# Side-chain replacements in a nanobody against a DUF5069 protein

The target is a bacterial DUF5069 domain-containing protein. The site spans its N-terminal loop, parts of several helices and loops near its C-terminus.

Target sequence: MLRPPHMTAPSVPRSAYDQVDGLLYFARMLDKIRLHARGELREDFHGNLGKGADHWCVGFLHVDYETLTHRVLEGGSDEEVLNWCHAKGRSLNDVDRLVWNQFIKKLGWNDFATPRLEVLKTQSGFADRGDIQTMMEYFEVDEGRKP

Starting nanobody: QVQLVETGGGLVQPGGSLRLSCTASGFTFSNNTMNWVRQAPGKGLEWLSGINQLGLRTYYADSVKGRFTISRDNAKNTLYLQMNSLQPDDTAVYFCAKQNLVTDSKGYERNVLDYWGQGTQVTVSS

Backbone model:
Amino acid sequence: MLRPPHMTAPSVPRSAYDQVDGLLYFARMLDKIRLHARGELREDFHGNLGKGADHWCVGFLHVDYETLTHRVLEGGSDEEVLNWCHAKGRSLNDVDRLVWNQFIKKLGWNDFATPRLEVLKTQSGFADRGDIQTMMEYFEVDEGRKP
Amino acid sequence: QVQLVETGGGLVQPGGSLRLSCTASGFTFSNNTMNWVRQAPGKGLEWLSGINQLGLRTYYADSVKGRFTISRDNAKNTLYLQMNSLQPDDTAVYFCAKQNLVTDSKGYERNVLDYWGQGTQVTVSS
Repeated sequence: MLRPPHMTAPSVPRSAYDQVDGLLYFARMLDKIRLHARGELREDFHGNLGKGADHWCVGFLHVDYETLTHRVLEGGSDEEVLNWCHAKGRSLNDVDRLVWNQFIKKLGWNDFATPRLEVLKTQSGFADRGDIQTMMEYFEVDEGRKP
Repeated sequence: QVQLVETGGGLVQPGGSLRLSCTASGFTFSNNTMNWVRQAPGKGLEWLSGINQLGLRTYYADSVKGRFTISRDNAKNTLYLQMNSLQPDDTAVYFCAKQNLVTDSKGYERNVLDYWGQGTQVTVSS
């Protein structure tokens, strides 16, 4: 059996559960921007860049997605980019983080996004998975972080 | 131990078709995203196509989109690549590869192709 040392398939972004200064999803959004710029992002993510949760995340921070994209590609850590978002748009207090985090963790559960979640589950072969009830849970299974 | 065995290669004229097969053992095939990769003479490895665990989501490199079709039969532990409209620059050794998600200490993730077969030769020549 042969194992080449440096071959990868197109990448999925990091988990939406990863946090930057206690804010969920943001690290995943930045990872998509970076992966896409390098030509490494799996193609099914391309059409949704800046839409859906990306759109809500930047809207919550009061920043423009295209402007954020340019800032991300200048380099720096996720924390530095988030601090830039606070300076360019708005700061978040503990209540803001609570509200955002609870929203994004439950997205797809008995809400406006449930029909989208059911379409995605069907397209990936997971229609009968009652344990997948949110978009973030769907990402974990679809992207191979969980069985 | 993980084993992947490619078959179905051969000599074909330009414009022709071939169907490659890859038989898998030593892991739960239906739990794994599978991929096809090729290596042309004197060239590096090129990722061609991937397919999700249950065969409902497929992905293609631009160089083969519209000409190649990946599929799988989980009951037979077999991955397929249907190759149509073959051209001389498709000449390569074709490999079946198992995907594994690797997460680094900072949470960044890569789809590593961790196990491969020995490959099957495809030659497109008049």

All structures and outcomes here are computed predictions, not measurements. Residues are numbered sequentially along each chain, without an antibody numbering scheme.

At the start, the nanobody's framework and CDR3 lie along target Met7 to Pro10, while CDR2 meets Gln123 to Phe126. Each mutant is made from, and compared with, the current lead, which is initially the starting nanobody.

## 1. p.Gln53Arg

This CDR2 replacement is expected to enhance affinity greatly. Gln53 only grazes target Phe126 and Val141, whereas arginine rests against Phe126 and Pro147 and hydrogen-bonds to the Val141 backbone. These contacts may outweigh the nearby positive charge of target Arg129. The mutant becomes the current lead.

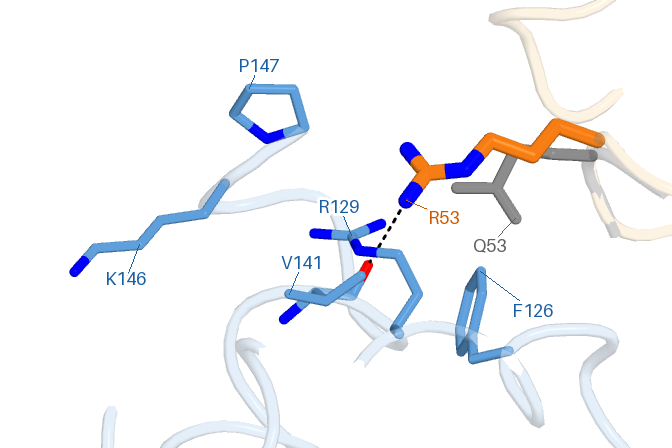
Close-up of p.Gln53Arg, with the old side chain gray, the new one orange and target residues, including Phe126, Arg129, Val141 and Pro147, blue. Here and below, any dashes link polar atoms that lie close in one sampled model; a bond that most other predictions lack is treated as absent in the text.

## 2. p.Val112Ala

Alanine at this CDR3 position is inferior by the score. Both side chains merely brush target Met7 and Thr8, but binder Lys106 and Tyr108 lose contacts with target Arg14. Valine may therefore support the loop's shape, and it stays.

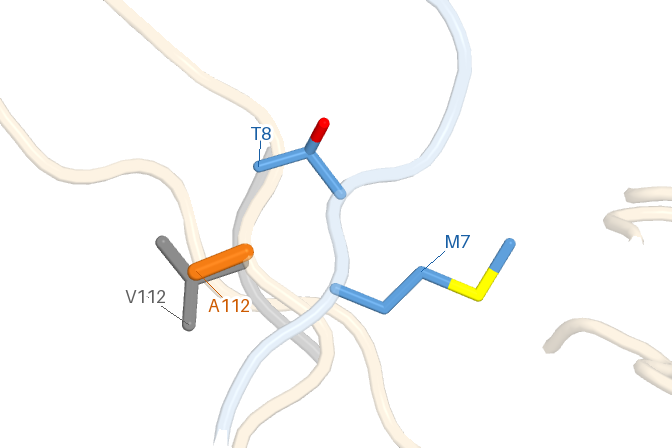
The p.Val112Ala replacement beside target Met7 and Thr8.

## 3. p.Asn111Val

This mutant is expected to be a much weaker binder and is dropped. In CDR3, Asn111 lies against target Ala9, pairs with it backbone to backbone and hydrogen-bonds to the Pro10 backbone. Valine's side chain cannot hydrogen-bond, a plausible cost, but the mutant's placement is too uncertain to interpret.

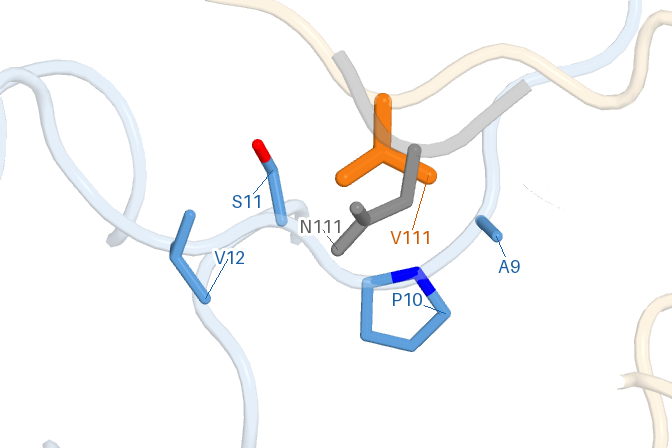
Position 111 in p.Asn111Val, with target Ala9 to Val12.

## 4. p.Asn111Ala

Alanine at the same position is predicted to destabilize the complex severely. Backbone pairing with target Ala9 survives and contacts with Ser11 appear, but the Pro10 hydrogen bond goes. Even a new salt bridge from binder Arg110 to target Asp31 apparently cannot compensate. Asn111 remains.

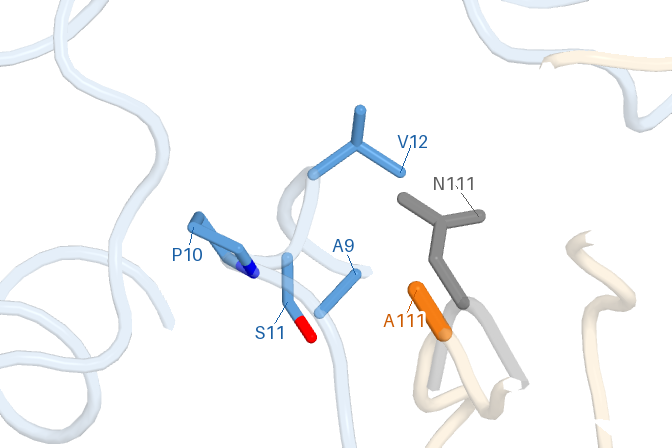
Target Ala9 to Val12 around p.Asn111Ala.

## 5. p.Leu113Asn

By the score, this CDR3 replacement changes little, and it is not adopted. Leu113 covers target Met7 and Thr8 and pairs with the Met7 backbone. Asparagine instead bonds to the Pro10 backbone as the nanobody shifts. New contacts, including binder Trp47 against target Arg42 and Glu43, may offset the losses.

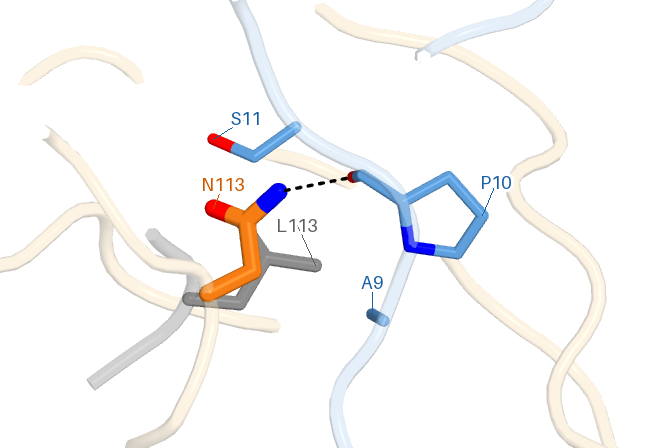
The p.Leu113Asn replacement near target Ala9 to Ser11, with the old binder overlaid on the new pose.

## 6. p.Tyr115Trp

A larger ring at the end of CDR3 is expected to reduce affinity. Neither the current lead's tyrosine nor the tryptophan holds a steady target contact, although neighboring Trp116 trades target Arg3 for Met7. The contacts offer no clear explanation, and tyrosine stays.

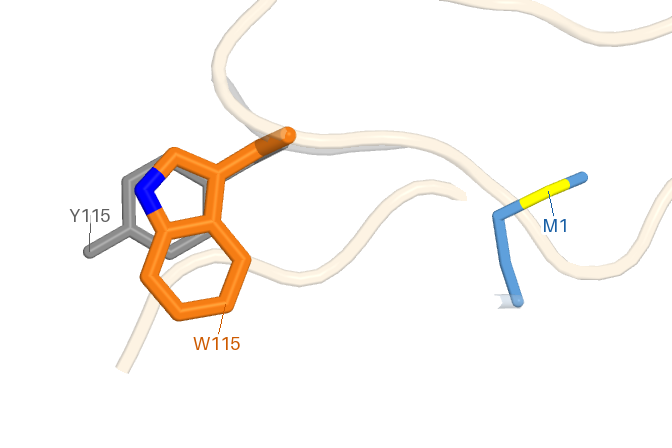
The p.Tyr115Trp replacement with target Met1.

## 7. p.Gly107Asp

This CDR3 mutant is far inferior by the score and is set aside. Glycine skims target Arg14 and Asp18, and aspartate skims only Arg14. So small a contact change explains little. The loop may need glycine's backbone freedom, or a carboxylate may be unwelcome near Asp18.

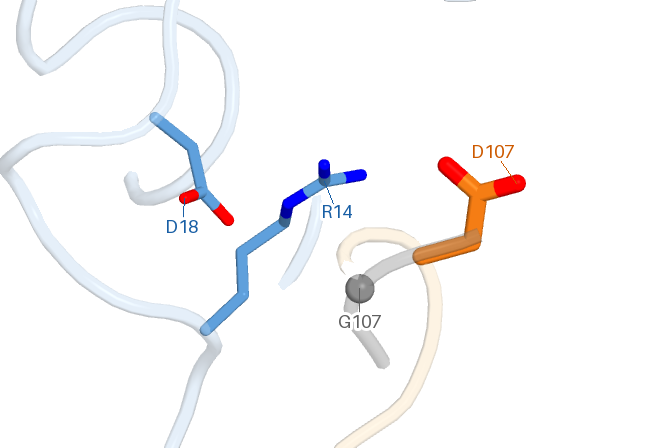
Target Arg14 and Asp18 beside p.Gly107Asp.

## 8. p.Leu54Glu

Glutamate at this CDR2 position is predicted to stabilize the complex. Like leucine, it sits against target Gly125 and Phe126, so the contacts do not account for the gain. Its negative charge might suit a neighborhood containing binder Arg53 and target Arg129. The current lead now carries Arg53 and Glu54.

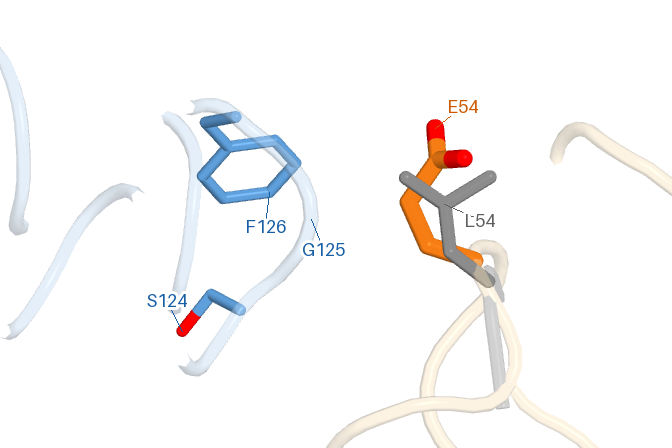
The p.Leu54Glu replacement next to target Ser124 to Phe126.

## 9. p.Tyr108Ile

A weaker binder is expected from this CDR3 replacement. Tyrosine spans target Arg14 and Asp31, while isoleucine reaches only Arg14. The nanobody shifts, and its Lys106 loses a backbone hydrogen bond to Arg14. The broad ring probably helps seat the loop, and it is retained.

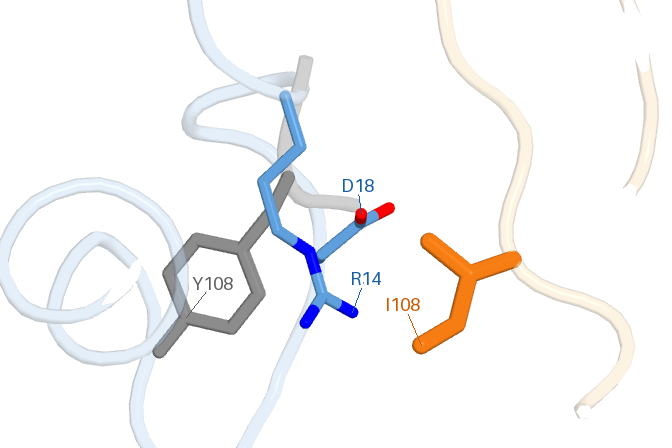
The p.Tyr108Ile replacement near target Arg14 and Asp18, with the old binder superimposed on the new pose.

## 10. p.Lys106Asp

Reversing this CDR3 charge is expected to reduce affinity, so lysine stays. Lys106 hydrogen-bonds to target Arg14 through its own backbone, whereas aspartate makes no lasting contact. Binder Leu101 also leaves target Gly144. Since aspartate has the same backbone atoms, the effect may come through loop conformation.

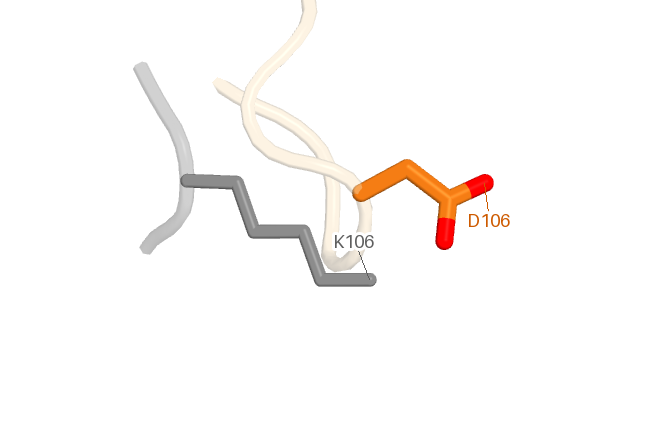
The p.Lys106Asp replacement, with the old binder overlaid on the new pose and no target residue close enough to draw.

## 11. p.Arg53Gln

Restoring the original glutamine is inferior by the score. The hydrogen bond to the target Val141 backbone disappears, leaving only glancing contact with Phe126 and Val141. This agrees with the first mutant: arginine is preferred to glutamine with either leucine or glutamate at binder position 54. Arg53 is kept.

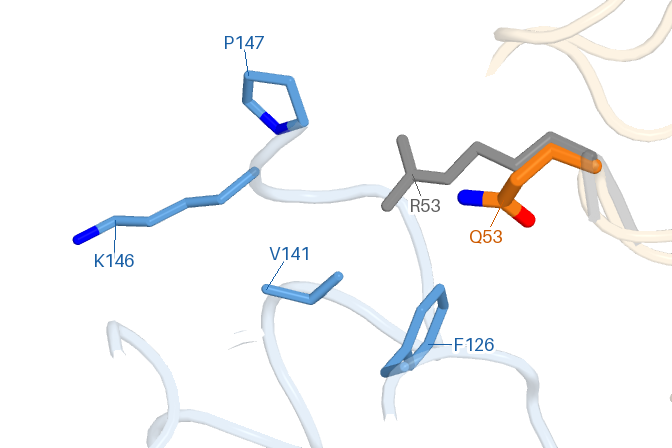
Target Phe126, Val141, Lys146 and Pro147 around p.Arg53Gln.

## 12. p.Leu101Trp

This CDR3 replacement is predicted to destabilize the complex greatly and is rejected. Leucine fits against target Gly144 and Arg145. Tryptophan meets Val12 and Arg145 and bonds to the Glu143 backbone, but binder Leu56, Arg57 and Lys106 lose contacts with target Gly125, Gln123 and Arg14, respectively. Its bulk may disturb the wider fit.

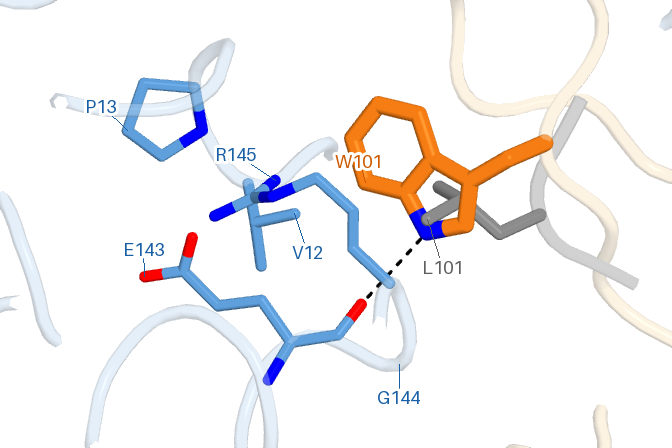
The p.Leu101Trp replacement among target Val12, Pro13 and Glu143 to Arg145.

## 13. p.Glu109Asn

This CDR3 mutant is expected to be a stronger binder. Glutamate lies against target Arg14 and Arg145, forming a salt bridge with the latter. Asparagine instead contacts Val12 and hydrogen-bonds to the Pro13 backbone. That fit may be worth more than the salt bridge, even though binder Arg57 loses hydrogen bonds to target Ser124 and Tyr138. Asn109 joins Arg53 and Glu54 in the current lead.

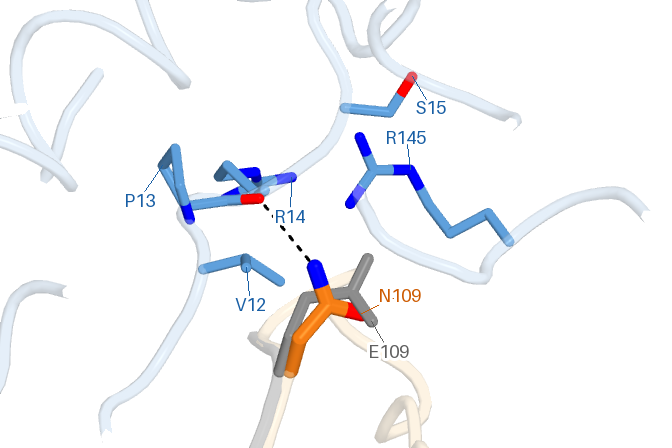
Target Val12 to Ser15 and Arg145 surrounding p.Glu109Asn.

## 14. p.Asn111Ala

In the updated lead, alanine is again far inferior by the score and is discarded. It preserves the contacts with target Ala9 but loses the bond to the Pro10 backbone. Together with the earlier valine and alanine mutants, this suggests that the asparagine amide is an important anchor.

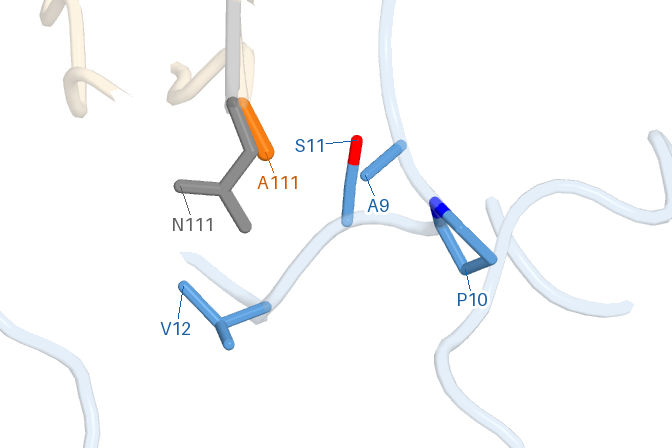
The p.Asn111Ala replacement alongside target Ala9 to Val12.

## 15. p.Leu56Phe

Predicted affinity is essentially unchanged by this CDR2 replacement. Leucine touches target Ser124 and Gly125, and phenylalanine adds Gln123. This largely polar stretch may offer little reward for extra hydrophobic surface. The current lead keeps leucine.

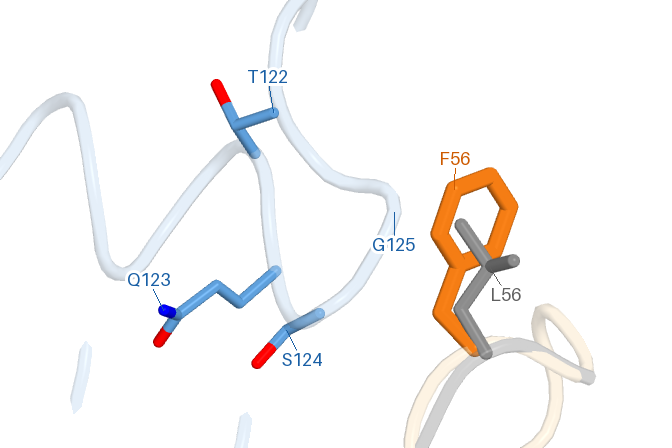
Target Thr122 to Gly125 beside p.Leu56Phe.

## 16. p.Arg53Asn

This mutant is about level with the current lead by the score, and Arg53 stays. Asparagine has no stable target contact, giving up the Val141 hydrogen bond but also avoiding the like charge of Arg129. Meanwhile binder Arg57 regains bonds to target Ser124, Tyr138 and Asp142. These changes may balance, so arginine appears replaceable in this background.

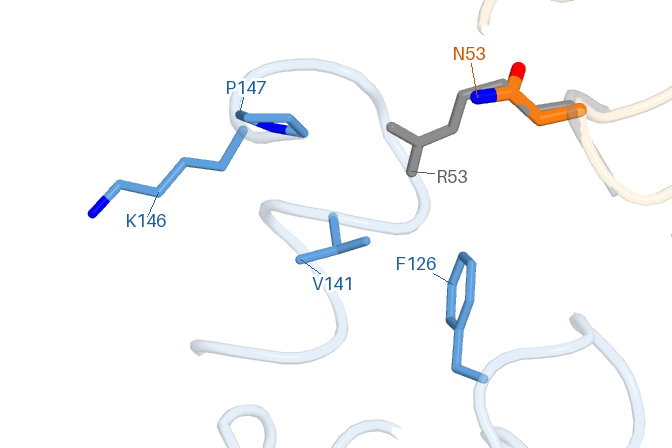
The p.Arg53Asn replacement with target Phe126, Val141, Lys146 and Pro147.

## 17. p.Leu113Asn

This time, asparagine is expected to reduce affinity sharply, and leucine is retained. Again the nanobody shifts, exchanging leucine's hold on target Met7 and Thr8 for a bond to the Pro10 backbone. Now binder Arg53 also loses its bond to target Val141, though that alone is unlikely to explain the drop. A replacement tolerated in one background can be costly in another.

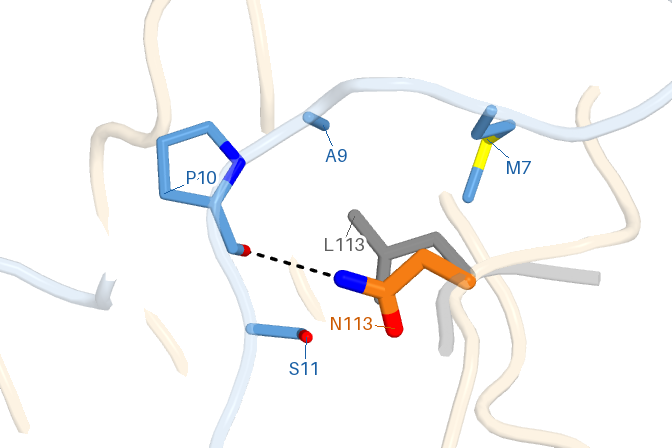
The p.Leu113Asn replacement near target Met7 and Ala9 to Ser11, with the old binder laid over the new pose.

## 18. p.Asn35His

Histidine at this CDR1 position is predicted to destabilize the complex and is not adopted. It rests against target Ala9, which asparagine scarcely reaches, and binder Arg53 and Arg57 gain contacts too. These additions leave the outcome unexplained, although the larger ring may be hard to accommodate.

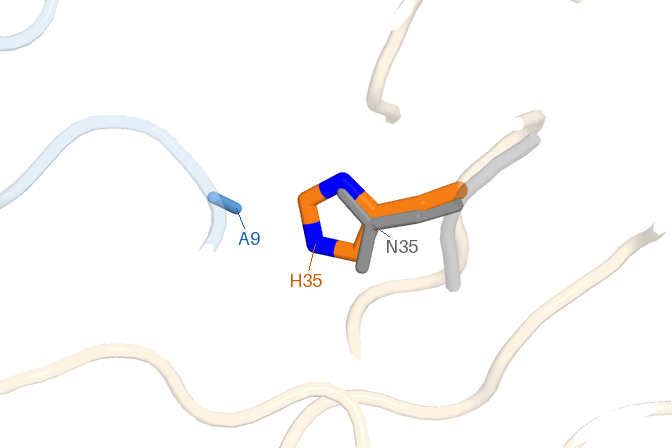
The p.Asn35His replacement beside target Ala9.

## The final design

The best design carries p.Gln53Arg, p.Leu54Glu and p.Glu109Asn. It is far superior to the starting nanobody by the score, and its interface is predicted with confidence.

Final nanobody: QVQLVETGGGLVQPGGSLRLSCTASGFTFSNNTMNWVRQAPGKGLEWLSGINREGLRTYYADSVKGRFTISRDNAKNTLYLQMNSLQPDDTAVYFCAKQNLVTDSKGYNRNVLDYWGQGTQVTVSS

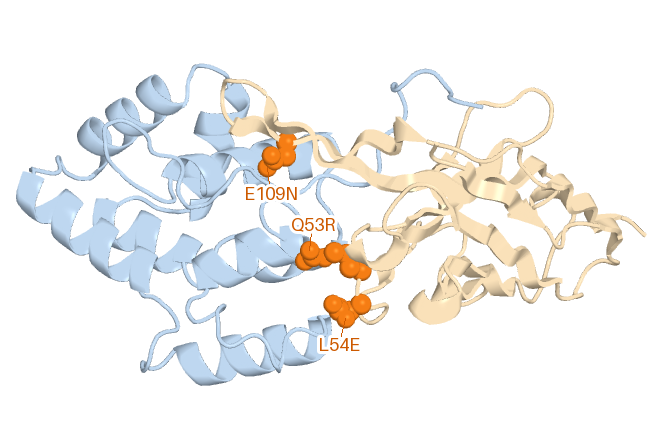
The whole final complex, with the target pale blue, the binder pale orange and side chains that differ from the start as orange spheres.

## What this target wants from a binder

The predictions favor a CDR3 that follows the target's N-terminal loop and hydrogen-bonds to its backbone. Short amides suit this role, with binder Asn111 bonding to target Pro10 and binder Asn109 to target Pro13. Hydrophobic binder residues surround the same stretch: Val37, Leu45, Leu113 and Trp116 gather at target Met7, and binder Trp47 covers target Ala9 and Pro10. Elsewhere in CDR3, the preferred residues are a moderately sized Leu101 against target Gly144 and Arg145, and an aromatic Tyr108 across target Arg14 and Asp31.

In CDR2, the predictions favor arginine over glutamine at position 53, with asparagine comparable to arginine in the final background, and glutamate over leucine at 54. Position 56 accepts leucine or phenylalanine. Binder Arg57 and framework Lys65 form salt bridges with target Asp44 and Glu43, respectively, although no mutant tests them.

The replacements most strongly disfavored in the modelled binder are nonpolar residues in place of Asn111, tryptophan at 101, aspartate at 107 and, in the final background, asparagine at 113. Asn35, Lys106, Val112 and Tyr115 also outperform the alternatives tried, despite little side-chain contact with the target. Added bulk and extra contacts do not by themselves improve predicted affinity, so each replacement is best judged across the whole interface.